The target was an ATP-binding protein, or possibly one domain of it, from the Bacteroidota/Chlorobiota group. Its site lay across helices bearing hydrophobic, polar and charged side chains.

Target sequence: MKISRNISIRNRIEETVAVNNLVEETALEAGFLQKDVYDILIALDEILSNIVYYAYPNGKEGIIDIRIEMEGDDLTVSFIDEGIAFDPLAKADPDLAVPVEDREIGGLGIFIVKKLMNRVVYTREAGKNILVISKTKHGVNNGN

Starting nanobody (VHH) binder: EVQLVESGGGLVQAGGSLRLSCVASGINVLISIMAWYRQPPGNERDWVATIVRGITLYADSVKGRFTVSRDNAKNTLYLQMNSLEPEDTATYYCWDRRHKIWGQGTLVTVSS

Predicted structure:
Amino acid sequence: MKISRNISIRNRIEETVAVNNLVEETALEAGFLQKDVYDILIALDEILSNIVYYAYPNGKEGIIDIRIEMEGDDLTVSFIDEGIAFDPLAKADPDLAVPVEDREIGGLGIFIVKKLMNRVVYTREAGKNILVISKTKHGVNNGN
Amino acid sequence: EVQLVESGGGLVQAGGSLRLSCVASGINVLISIMAWYRQPPGNERDWVATIVRGITLYADSVKGRFTVSRDNAKNTLYLQMNSLEPEDTATYYCWDRRHKIWGQGTLVTVSS
Repeated sequence: MKISRNISIRNRIEETVAVNNLVEETALEAGFLQKDVYDILIALDEILSNIVYYAYPNGKEGIIDIRIEMEGDDLTVSFIDEGIAFDPLAKADPDLAVPVEDREIGGLGIFIVKKLMNRVVYTREAGKNILVISKTKHGVNNGN
Repeated sequence: EVQLVESGGGLVQAGGSLRLSCVASGINVLISIMAWYRQPPGNERDWVATIVRGITLYADSVKGRFTVSRDNAKNTLYLQMNSLEPEDTATYYCWDRRHKIWGQGTLVTVSS
């Protein structure tokens, strides 16, 4: 099965609902179990909120491009922004004493994403942050 | 609109138990990263526990005494606090990571 979908949003938290809906629809259409769809949505939500709140500092508006691809048993979601360089995987030590008022990205969120997803990869290229997450379908179908 | 409302605080003797509730609206607790924090009098808020899906995480100071859980049908987060100590005296806050929204807090006082 092969699916490819794209959506672009502004860096506003209320616009992330459209991405959630599209990813959820795509995952269900691709045959993911509901429990895996929930894991994908939580990871998606964490990543999008980090980009919305931190990639474009000082009230700067920006675009987040999301690519959703299904190939074989793997659903891959790519997040592309032109914000400040930020590797969420660098020094992702789960320091659970995250400051309550901060706008900084703590290690907790990416720790959870890594727990829920099969693959998480970050690249900075040509002025763009590119974050890729992948989830593999569970419960290989035995023909039922 | 996202809203979080804590309840269940009160006065309890050391060694006692309390259960706090956080009723959420405008979010689905089943798919949210949510946490309990506490603010002792005159101090900063400290992280207590986090829940997301089947993952629960606890501060070392509360491990084995506190349990975070949720009831998805009631869209409610719970904090069960056992073996309470005077050092647990604080205002307890429920927190939603995505929206960075706090509840109003519920006061827990643990007497000697």

All structures and binding outcomes were computed, and none was measured. Numbering runs sequentially along each chain, without an antibody scheme, and every mutation was in the binder.

## Mutant 1: I55V

Predicted binding after I55V was weaker. Both isoleucine and valine at this CDR2 position rested against target Lys115, but valine, one carbon shorter, probably covered less surface. Ile55 stayed.

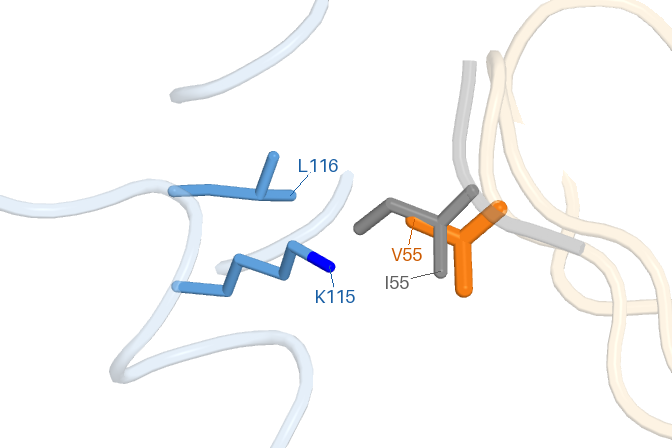
I55V near target Lys115 and Leu116, with the old side chain gray, the new one orange and target residues blue. Each close-up shows one of several predicted models, with close polar atoms joined by dashes; the text goes by what most predictions agree on, which may be fewer bonds.

## Mutant 2: V52E

V52E brought a large predicted loss in complex formation. Val52 in CDR2 had nestled against target Ile42 and Ile112, while the mutant could not be placed reliably. Burying a charge between isoleucines was probably costly, and valine remained.

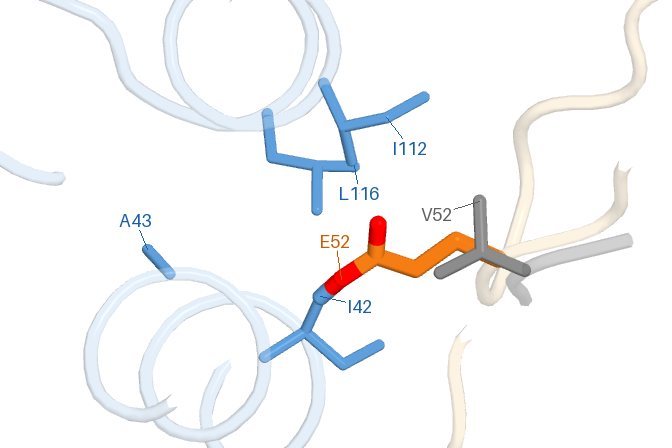
V52E with target Ile42, Ala43, Ile112 and Leu116.

## Mutant 3: L30V and H99Y

With L30V and H99Y, the binder likely ranked above the best design so far, still the starting sequence. In CDR1, Val30 preserved leucine's contact with target Tyr38. In CDR3, His99 had only grazed target Ile13 and Tyr53, whereas Tyr99 settled against Ile13.

Binder Ile31 and Trp102 gained contacts with target Ile42 and Glu101, respectively, while binder Ile33 left target Glu46. This mutant could not apportion the credit, and both mutations were carried forward.

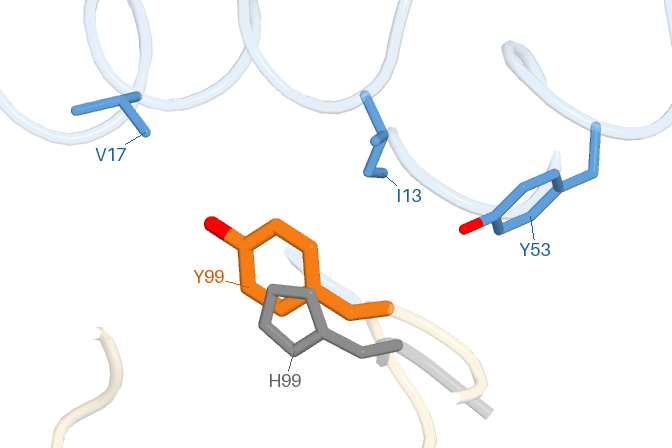
H99Y with target Ile13, Val17 and Tyr53.

## Mutant 4: I31D

For I31D, predicted binding was sharply down. Ile31 in CDR1 had lain against target Tyr38, Leu41 and Ile42, a greasy patch presumably ill suited to a short, charged aspartate. No dependable binding arrangement emerged, so isoleucine stayed.

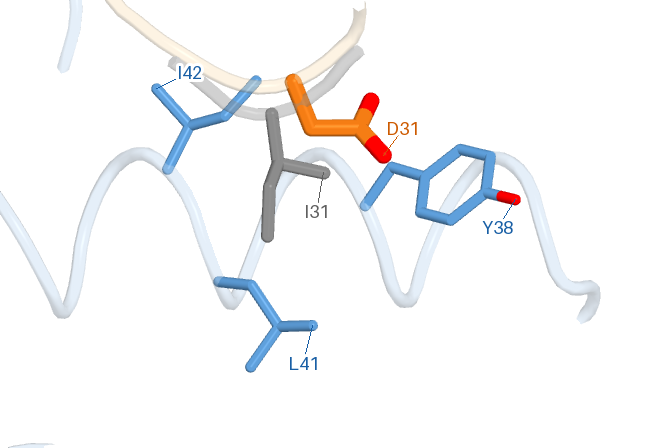
I31D, overlaid on the earlier design's pose, with target Tyr38, Leu41 and Ile42.

## Mutant 5: R98K

Once R98K was made, binding was likely to be much better. Arg98 in CDR3 had formed a salt bridge with target Asp45 and hydrogen bonds to target Thr16 and, through its backbone, Tyr53. Lysine kept these, adding a hydrogen bond to target Asn20 and packing against Ile13. Its compact amine may have fitted better than arginine's broad tip. Although binder Leu57 lost touch with target Leu108, Lys98 was adopted.

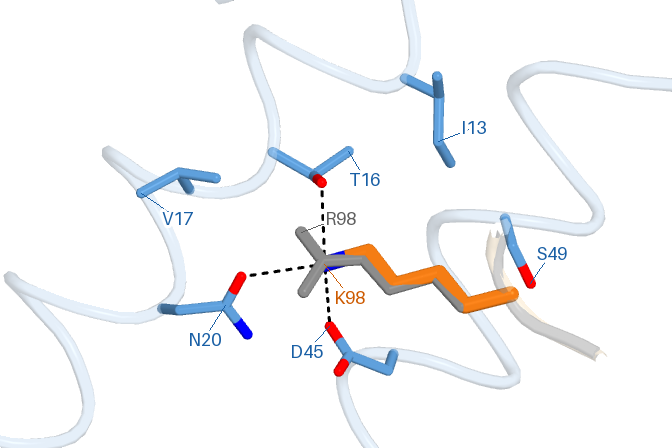
R98K with target Ile13, Thr16, Val17, Asn20, Asp45 and Ser49.

## Mutant 6: Y99H

Incorporating Y99H greatly reduced predicted affinity. Histidine held no stable contact where tyrosine had met target Ile13. Binder Lys98 also lost its bond to target Asn20, and binder Ile31 left target Leu41. This reversal isolated tyrosine's value, at least alongside Lys98, and Tyr99 was retained.

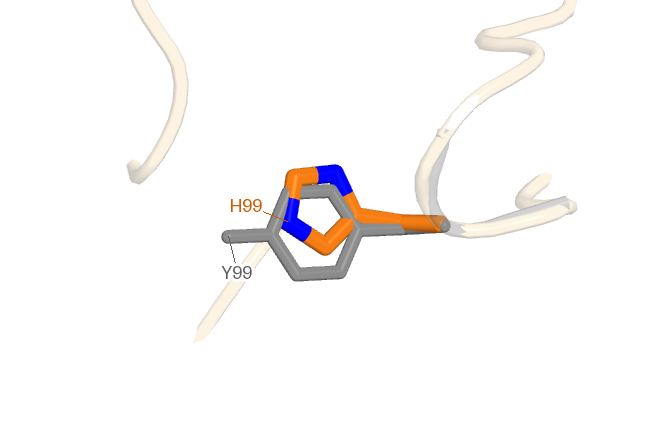
Y99H, with the old binder overlaid on the new pose and no target residue near enough to draw.

## Mutant 7: T50K

Modelled binding after T50K was far weaker. Thr50 in CDR2 had only brushed target Leu108, and the mutant's placement was uncertain. A long, charged lysine may have been hard to accommodate beside that leucine. Threonine stayed.

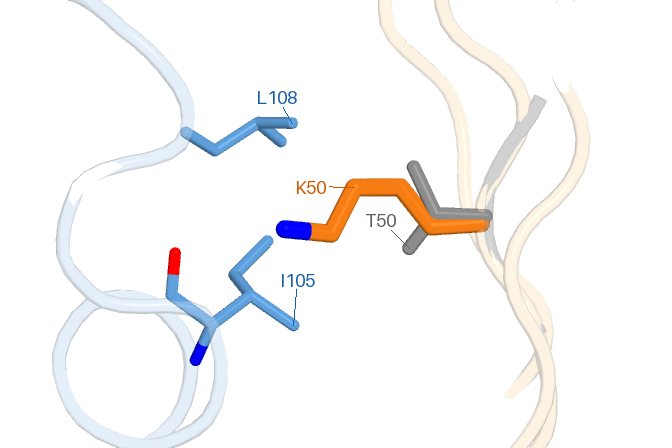
T50K, overlaid on the earlier design's pose, with target Ile105 and Leu108.

## Mutant 8: R53W

The predicted consequence of R53W was a large loss of binding. Arg53 in CDR2 had lain along target Tyr38 and Ile42 while pairing with Asp39. Rigid, neutral tryptophan could not supply that salt bridge, a plausible reason why no trustworthy complex emerged. Arginine was kept.

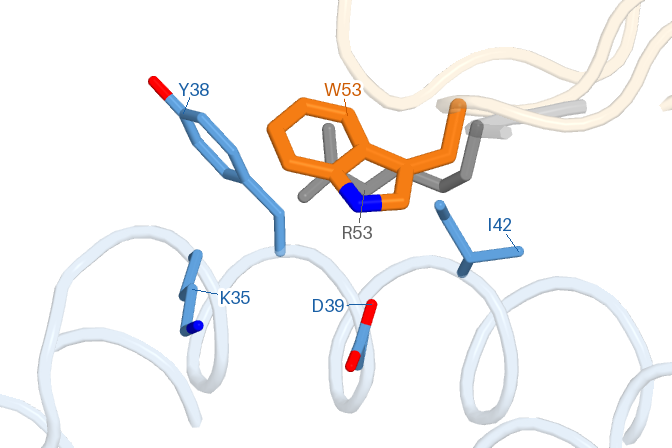
R53W with target Lys35, Tyr38, Asp39 and Ile42.

## Mutant 9: V52E

With V52E, now in the updated background, the binder likely ranked far below the best design so far. Glutamate touched target Ile112 but lost valine's contact with Ile42. Binder Ile33 parted from both isoleucines, and binder Arg97 stopped packing against target Glu46. The charge apparently disturbed its surroundings and was again discarded.

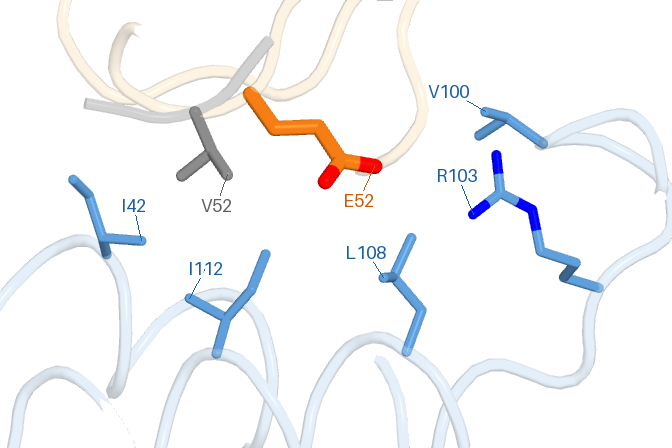
V52E with target Ile42, Val100, Arg103, Leu108 and Ile112.

## Mutant 10: K98R and Y99A

For K98R with Y99A, computed binding was steeply down. Of lysine's contacts, Arg98 retained only the salt bridge to target Asp45, and Ala99 lost tyrosine's hold on target Ile13. The binder shifted, bringing its Ile55 to target Leu116 and its Leu57 to target Phe111, but taking its Ile31 off target Leu41. Neither mutation could be blamed alone, and both were dropped.

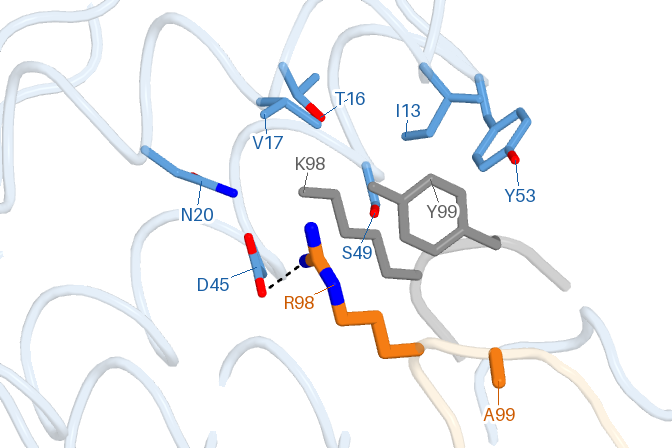
K98R and Y99A with target Ile13, Thr16, Val17, Asn20, Asp45, Ser49 and Tyr53.

## Mutant 11: Y99N

When Y99N was made, binding was likely to be much poorer. Small, polar asparagine lost the contact with target Ile13, and the binder moved. Its Lys98 let go of target Ile13 and Thr16, and its Ile31 of target Leu41. Tyrosine, which stayed, seemed to steady its neighbour too.

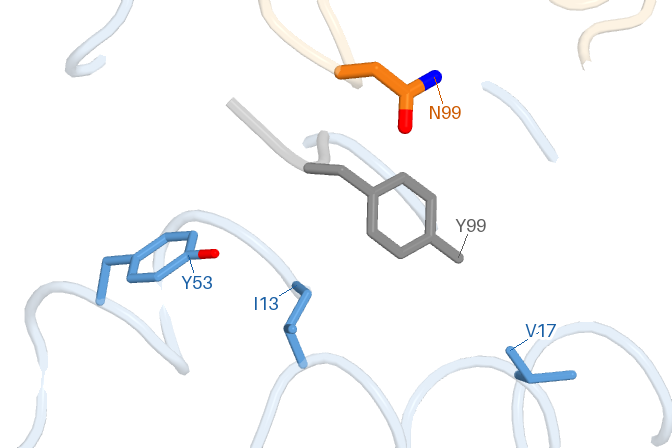
Y99N with target Ile13, Val17 and Tyr53.

## Mutant 12: V52A

Incorporating V52A boosted predicted affinity. Alanine gave up valine's contact with target Ile42 but kept Ile112. Binder Tyr37, in the framework, gained a hydrogen bond to target Glu104, while binder Thr50 and Arg53 met target Leu108 and Leu116, respectively. Trimming the side chain may have let the surrounding surfaces settle together. Ala52 was carried forward.

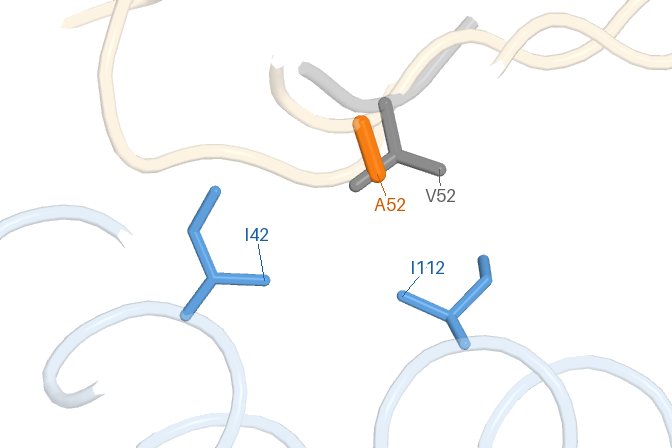
V52A with target Ile42 and Ile112.

## Mutant 13: A52W

Predicted binding after A52W was much weaker. Tryptophan reached beyond target Ile112 to Phe111, Lys115 and Leu116, and binder Trp47 met target Ala97 and Pro99. However, the binder shifted, and its Tyr37, Thr50 and Ile55 lost target Glu104, Leu108 and Ile112, respectively. The bulk probably spoiled the overall fit despite its new contacts, so alanine remained.

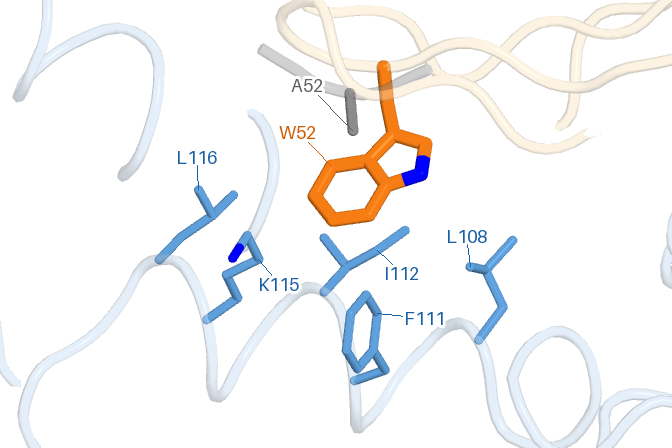
A52W with target Leu108, Phe111, Ile112, Lys115 and Leu116.

## Mutant 14: K98R

K98R alone produced a loss in modelled binding. Arginine reproduced lysine's contacts except the hydrogen bond to target Asn20, and binder Tyr37 and Arg97 both released target Glu104. Positive charge alone apparently did not account for lysine's advantage, and Lys98 stayed.

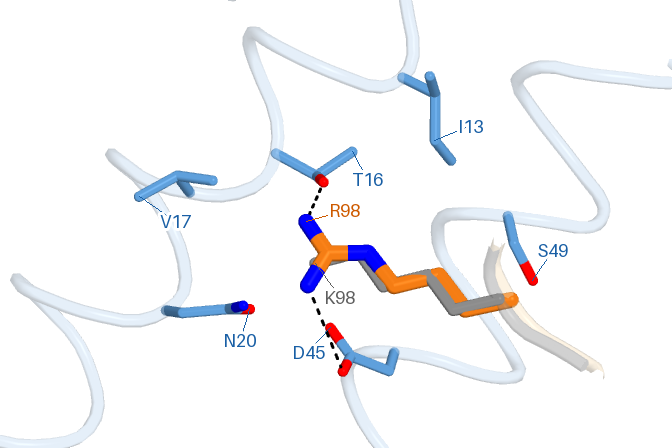
K98R with target Ile13, Thr16, Val17, Asn20, Asp45 and Ser49.

## Mutant 15: T50M and K100W

With T50M and K100W, the binder likely ranked below the best design so far. Methionine extended threonine's contact with target Leu108 to Ile105 and Ile112. In CDR3, Trp100 met target Asp102, abandoning lysine's packing on target Tyr53 and hydrogen bond to Tyr54. Both links to target Glu104 also disappeared. The mutations' separate effects were unresolved, and neither was kept.

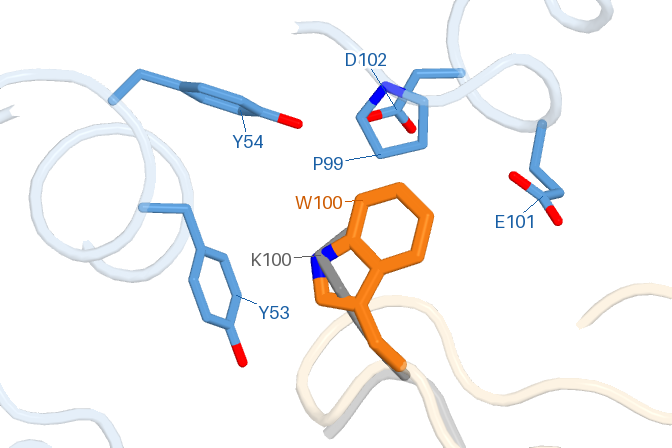
K100W with target Tyr53, Tyr54, Pro99, Glu101 and Asp102.

## Mutant 16: Y99D

For Y99D, predicted binding was markedly down. Aspartate found no lasting partner, and binder Lys100 lost its hydrogen bond to target Tyr54. Like the other replacements here, it probably lacked the size and nonpolar surface to cover target Ile13. Tyr99 remained.

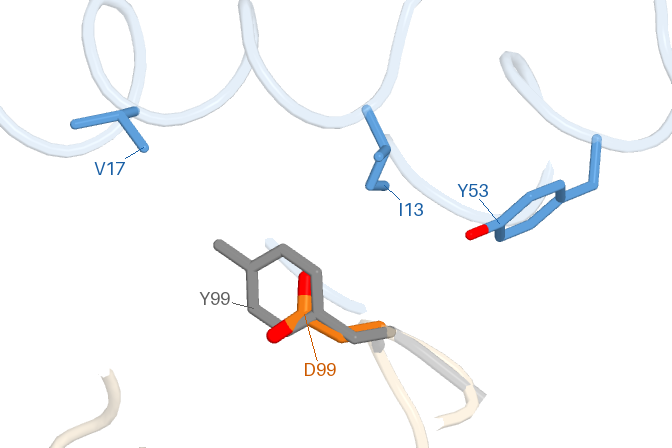
Y99D with target Ile13, Val17 and Tyr53.

## Mutant 17: L57Q

Once L57Q was made, binding was likely to be poorer. Leu57 in CDR2 had touched target Leu108 and Phe111, but glutamine kept only Leu108, perhaps because its polar amide suited the aromatic ring less well. Binder Arg53 left target Leu116, and both links to target Glu104 were lost. Leucine stayed.

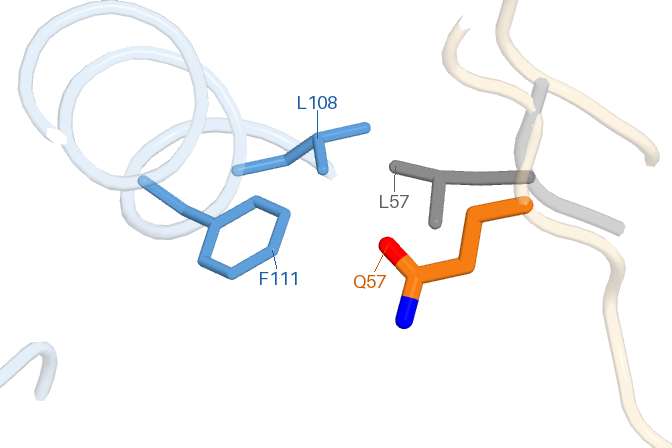
L57Q with target Leu108 and Phe111.

## The best design and its lessons

Mutant 12 was the best overall, carrying L30V, V52A, R98K and H99Y. Its interface was modelled with confidence, and its predicted binding was far stronger than at the start.

Final sequence: EVQLVESGGGLVQAGGSLRLSCVASGINVVISIMAWYRQPPGNERDWVATIARGITLYADSVKGRFTVSRDNAKNTLYLQMNSLEPEDTATYYCWDRKYKIWGQGTLVTVSS

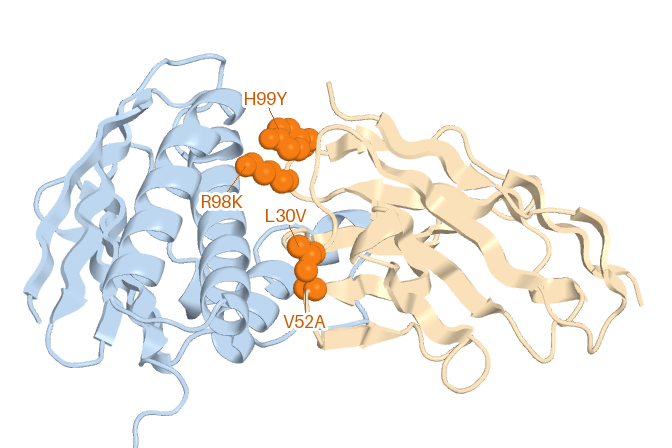
The final complex, with the target pale blue, the binder pale orange and side chains differing from the start as orange spheres.

The predictions favored nonpolar binder side chains over the target's hydrophobic surface: Ile31 at Tyr38 and Leu41, Ile55 at Ile112, Lys115 and Leu116, and Leu57 at Leu108 and Phe111. Binder position 52 did best with a small alanine facing target Ile112, and position 99 with a large tyrosine against target Ile13. Binder Val30 and Ile33 added packing but were never varied alone.

Target acids were met by positive binder residues: Asp39 by Arg53, Asp45 by Lys98, and Glu46 and Glu104 by Arg97, which was never mutated. Lysine was favored over arginine at 98, where it also reached target Asn20. Binder Tyr37 and Lys100 supplied hydrogen bonds to target Glu104 and Tyr54, respectively.

The predictions argued against aspartate at binder position 31, lysine at 50, glutamate or tryptophan at 52, tryptophan at 53, valine at 55, glutamine at 57 and smaller polar residues at 99. They favored side chains that preserved their neighbours' interactions over those that merely touched more of the target.